The target is a 2Fe-2S iron-sulfur cluster binding domain-containing protein from a Saprospiraceae bacterium, possibly a single domain of it. The site combines a short acidic helix, a loop rich in aromatic and other nonpolar side chains, and part of a strand.

Target sequence: MIQINIHSDSDVKSLEIPNDIGINLMELLKAEAYETIEGTCGGMALCATCHVKVTDSIPSLSEPSNDELDMLETLPFIYYESRLACQIKLNEDIQQLNIEIIKN

The starting design is an 86-residue helical minibinder: SILNEIDDDIYDEMERLMRRKGMHEMRDAFPIARKVVRRFKERGGDGDEDEEVEELLDELGLSDEERRAVRFLLLLMAHMVRKRRQ

Here is the predicted structure of the unmutated complex.
Amino acid sequence: MIQINIHSDSDVKSLEIPNDIGINLMELLKAEAYETIEGTCGGMALCATCHVKVTDSIPSLSEPSNDELDMLETLPFIYYESRLACQIKLNEDIQQLNIEIIKN
Amino acid sequence: SILNEIDDDIYDEMERLMRRKGMHEMRDAFPIARKVVRRFKERGGDGDEDEEVEELLDELGLSDEERRAVRFLLLLMAHMVRKRRQ
């Protein structure tokens, strides 16, 4: 089970999800009906609609790829915690994930 | 290593990016990132880049947040160098 804490505005939602479903974080956030997560990107060009801050994780996530960095550079604001949710796979390696939804 | 290719033109580009993208939270980390690059070059820059950077970050006594910010800035500058080479 993966423990995920989702911050949006002043609200916090805590979830436990199985680690073997084979979804990414963007897919989870869309299933949880977060409005700002609407992108239907083919992976790279429109993933800007899945921008989140990863404020904590256990274990530490892999660094963003060069393609993810190119897309992050197109955003109006960038934080040192910035990631694209579609690039974060919810697999058996993740124990805990704390994220903040970014509204643009 | 890619860090050896970070120069004043890359620092200027990084400063422009930070202003354009409102990266105010990383402003204090930028001088630290520049220091890491300088010390990396002073050590000859021939070892494992990731291990040497982690050693340098340990030597500076940074908080976890400062380390993440410095690593992110180094990552962006390395990315700028790669794009310059294309």

All structures and rankings here come from predictions of the interface, with no affinity measured.

The binder's fourth helix supplies most of the starting interface. Its R68, A69 and F72 lie against the target's loop around Y80, while its L75, H79 and K83 meet the target's helix from N66 to E73. Binder residues K21, M23 and M26 also touch the loop. Every replacement is made in the binder, on the best design so far, called the template.

The first design replaces E with Y at position 25, in the second helix, and ranks worse. The glutamate sits near the like charge of target E81, whereas the tyrosine rests on target Y79 and hydrogen bonds to the backbone of I78 and Y79. Binder F72 also gains contact with that target tyrosine. These apparently favorable changes do not explain the decline.

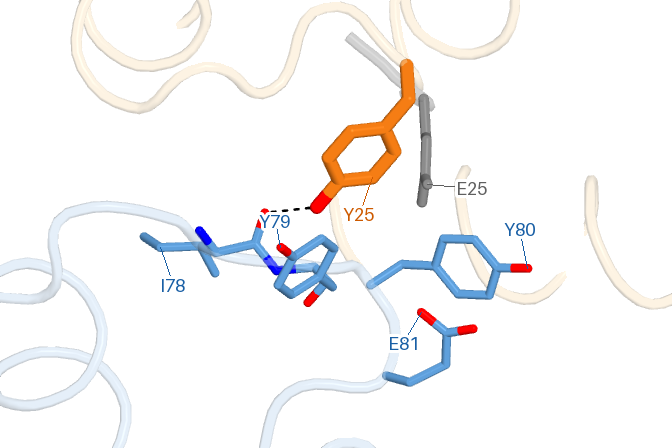
E to Y at position 25, with the old side chain in gray, the new one in orange, and target I78, Y79, Y80 and E81 in blue. In every panel, a dashed line is a polar contact in that particular model; the text goes by what most predictions agree on, which may be fewer bonds.

With H to R at position 79, in the fourth helix, the modelled interaction gets far weaker. The histidine hydrogen bonds to target N66 and D70 and lies against N66 and L69. The arginine design cannot be placed reliably, so its contacts are unknown. A positive charge might seem suited to this acidic helix, but the longer side chain may not fit where the compact ring does.

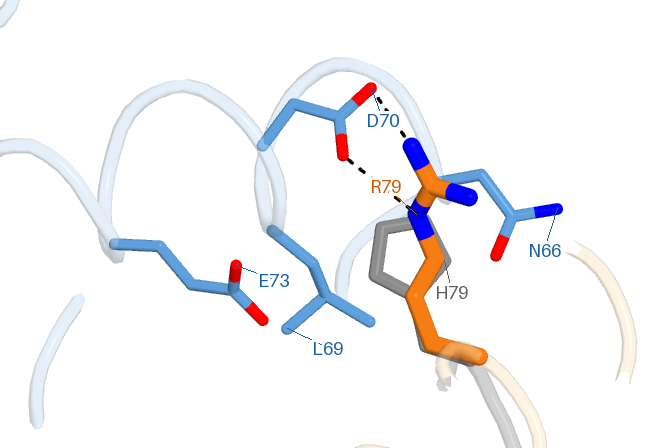
H to R at position 79, beside target N66, L69, D70 and E73.

K to R at position 83, a turn further along, leaves the ranking about the same. Both residues form salt bridges with target D70 and E73, suggesting that either positive group serves. Binder L17 gains a contact with target E73, to no clear effect, and the template keeps its lysine.

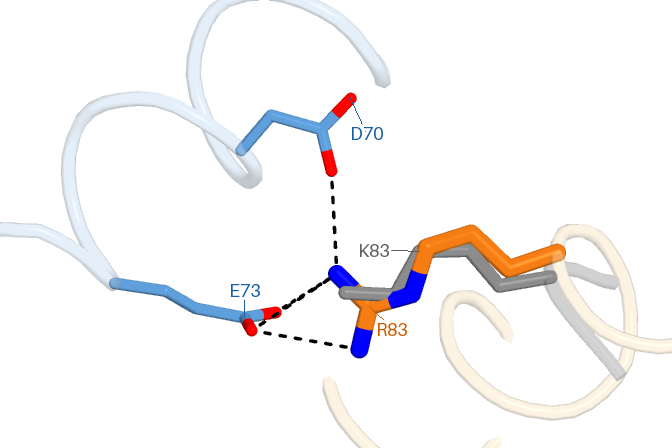
K to R at position 83, with target D70 and E73.

The design with F to I at position 72, in the middle of the fourth helix, ranks far worse. The phenylalanine lies against target I78 and Y80, and with isoleucine the prediction yields no dependable arrangement of the complex. A shorter, branched side chain probably cannot cover the same surface, although it is also hydrophobic.

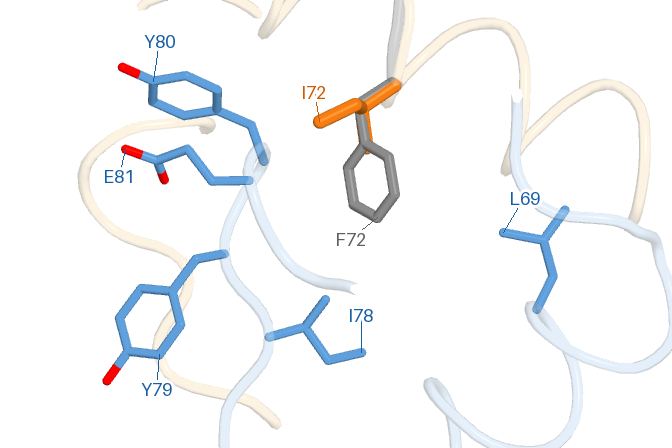
F to I at position 72, overlaid on the template's pose, with target L69, I78, Y79, Y80 and E81.

R to M at position 68, also in the fourth helix, weakens the modelled interaction. The arginine hydrogen bonds to the backbone of target V54 and T55 and leans on Y80 and E81. Methionine retains only the Y80 contact. Its side chain cannot donate hydrogen bonds, so the lost link to the strand is the likely cost.

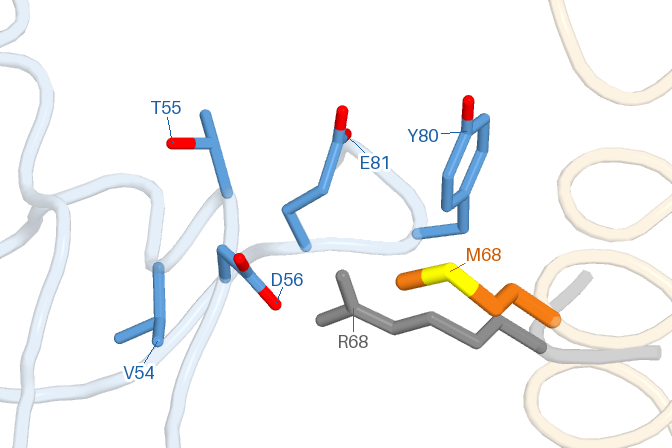
R to M at position 68, near target V54, T55, D56, Y80 and E81.

D to R at position 64, early in the fourth helix, ranks better. The aspartate has no lasting contact with the target, while the arginine forms a salt bridge with target D56. A longer, positive side chain appears to extend the interface along the strand. This design becomes the template.

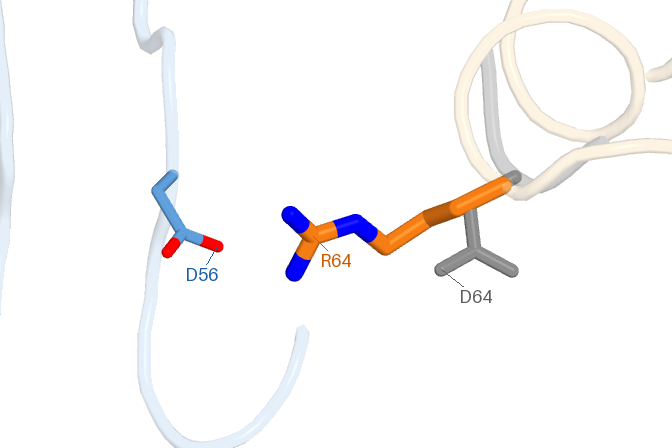
D to R at position 64, with target D56.

After R to T at position 68, the modelled interaction is much weaker. Threonine still touches target Y80 but loses the hydrogen bonds to the backbone of V54 and T55. As with methionine, touching the ring seems insufficient, and threonine's hydroxyl is presumably on too short a side chain to reach the strand.

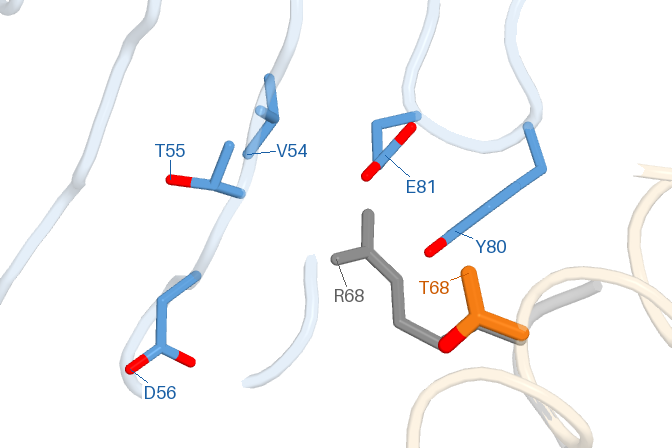
R to T at position 68, near target V54, T55, D56, Y80 and E81.

L to F at position 76, in the fourth helix, strengthens the modelled interaction. The leucine only grazes target L69 and E73, whereas the phenylalanine settles against both, plausibly filling spare room beside the target's helix. Binder E65 also comes into contact with target Y80. F76 joins R64 in the template.

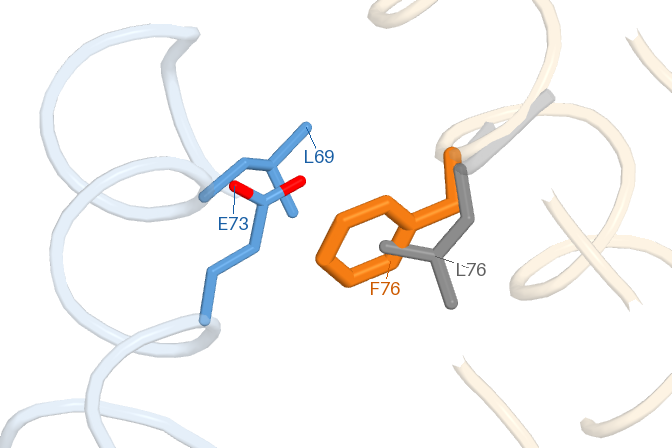
L to F at position 76, beside target L69 and E73.

Next comes L to K at position 17, in the first helix, which ranks worse. A marginal contact with target E73 becomes a salt bridge. However, binder K21 loses its backbone-to-backbone hydrogen bond with target I78, and binder F76 parts from target L69. The new charge pair may shift the binder at the expense of more useful contacts.

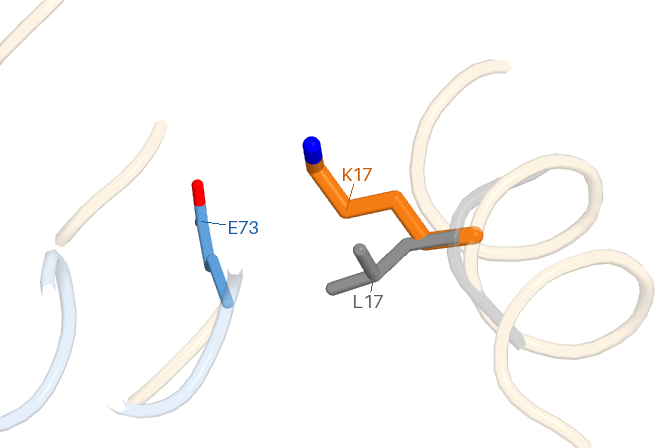
L to K at position 17, with target E73.

With F to Y at position 72, the design ranks far worse. The ring still lies against target I78 and Y80, and the added hydroxyl hydrogen bonds to the backbone of target S82. The contacts alone do not account for so large a drop. One possibility is that burying a polar group here costs more than its hydrogen bond returns.

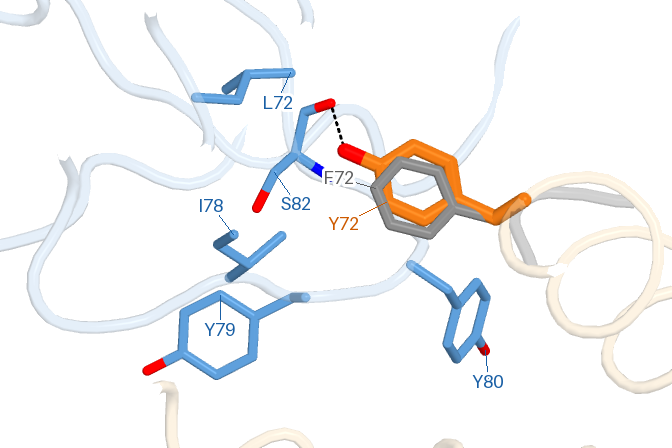
F to Y at position 72, among target L72, I78, Y79, Y80 and S82.

A to K at position 69, in the fourth helix, makes the modelled interaction stronger. Both side chains touch target Y80, and binder M26 loses its contact with target Y79. Lysine may offer the ring more surface, or its charge may suit the acidic target, but no new contact confirms either idea. K69 is carried forward in the template.

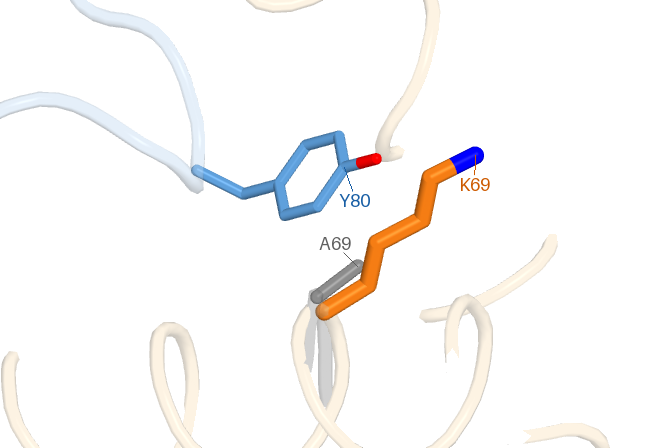
A to K at position 69, beside target Y80.

E to Y at position 25, now on the template carrying R64, K69 and F76, ranks about the same. Here the glutamate just brushes target Y80, while the tyrosine lies along I78, Y79 and Y80 and hydrogen bonds to their backbone. The extra contacts again bring no gain, so E25 stays. The earlier penalty is absent, showing that a replacement's result can depend on its template.

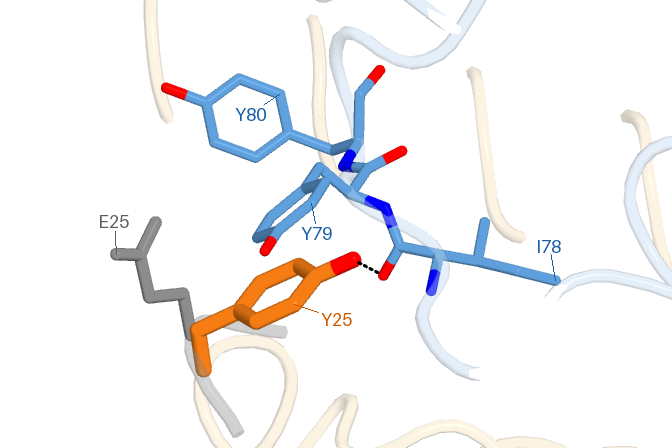
E to Y at position 25, with target I78, Y79 and Y80.

Y to E at position 11, in the first helix, makes little difference to the ranking. Neither residue has a persistent contact with the target, which probably leaves the added negative charge with little to influence. The template is unchanged.

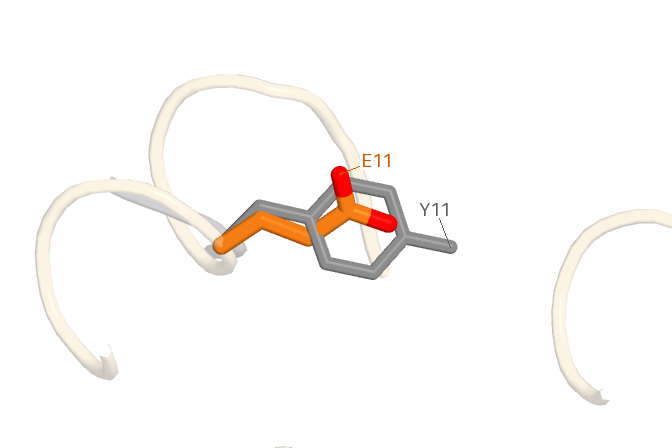
Y to E at position 11, with no target residue near enough to draw.

The modelled interaction holds steady with L to I at position 56, in the third helix. This exchanges similar nonpolar residues at a position where neither engages the target, and the leucine is kept.

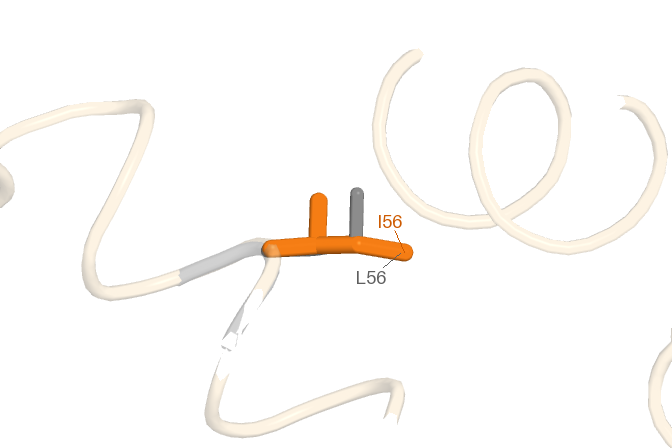
L to I at position 56, with no target residue close enough to show.

H to Q at position 79 ranks worse. Like histidine, glutamine touches target N66 and L69 and hydrogen bonds to D70, and it bonds to N66 through that residue's backbone. Binder R82 also gains a hydrogen bond and contact with target N66. Since the partners are preserved, the decline may reflect the shape and rigidity of the histidine ring, which arginine also lacks.

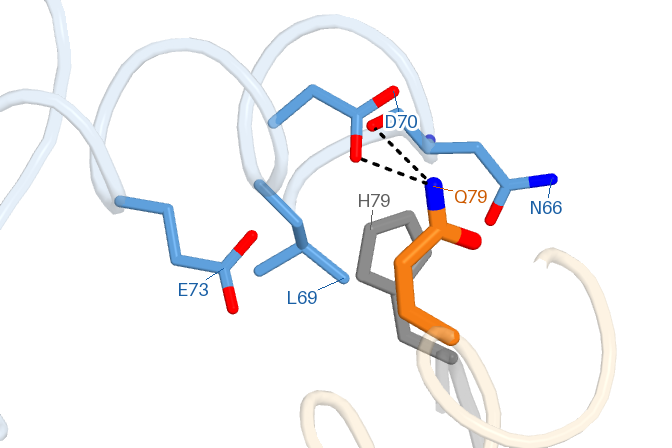
H to Q at position 79, beside target N66, L69, D70 and E73.

K to L at position 21, in the first helix, ranks level with the template. Leucine keeps the contacts with target E73 and I78, including the main-chain hydrogen bond to I78, but loses lysine's bonds to the backbone of E73 and L75. Binder R20 now bonds to the backbone of target E73, perhaps compensating, while binder E65 leaves target Y80. The template retains K21.

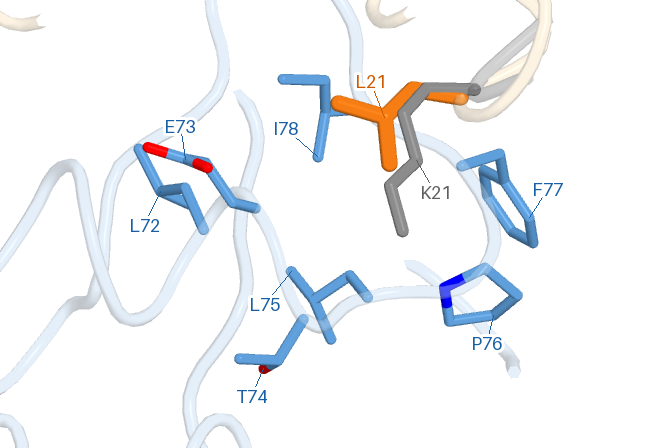
K to L at position 21, along the target stretch from L72 to I78.

E to M at position 65, in the fourth helix, leaves the modelled interaction essentially unchanged. Both residues rest on target Y80, which suggests that this contact does not depend on the negative charge. The replacement is not adopted.

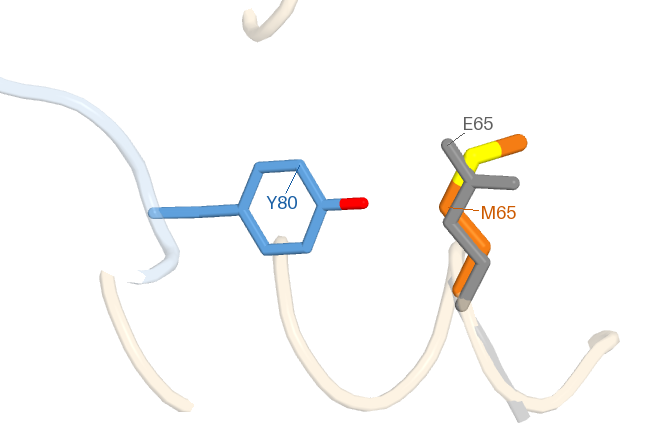
E to M at position 65, beside target Y80.

The best design overall carries D to R at position 64, A to K at position 69 and L to F at position 76. It ranks far better than the starting design, and its interface is predicted with confidence.

Final sequence: SILNEIDDDIYDEMERLMRRKGMHEMRDAFPIARKVVRRFKERGGDGDEDEEVEELLDELGLSREERRKVRFLLLFMAHMVRKRRQ

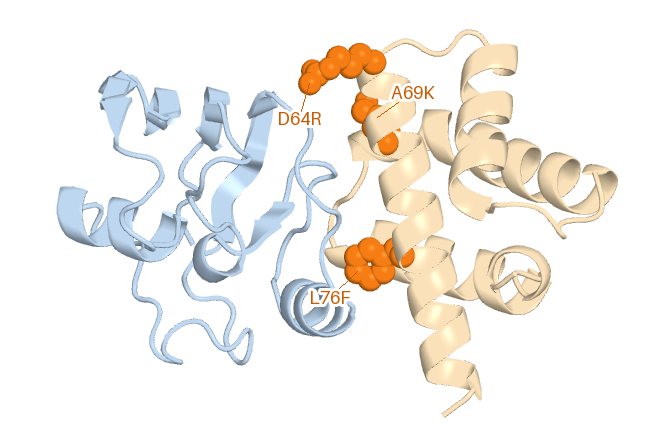
The final complex, with the target in pale blue, the binder in pale orange, and side chains that differ from the start as orange spheres.

The predictions favor a binder that lays one helix across the site, with a nonpolar center and positive charges toward both ends. In the center, they favor phenylalanine at position 72 against target I78 and Y80, and at position 76 against target L69 and E73. Binder L75, which is never varied, covers target E63, P64 and L69. At one end, binder R64 pairs with target D56, binder R68 reaches the backbone of target V54 and T55, and binder K69 lies on target Y80. At the other, histidine is preferred at position 79 for target N66 and D70, and either lysine or arginine at position 83 for target D70 and E73. Binder K21, M23 and M26 add contacts along the target's loop, with leucine tolerated at position 21.

The predictions argue against isoleucine or tyrosine at position 72, arginine or glutamine at position 79, and side chains at position 68 that cannot bond to the strand. They also discourage adding contacts for their own sake: lysine at position 17 gains a salt bridge and tyrosine at position 25 gains hydrogen bonds, yet neither ranks better.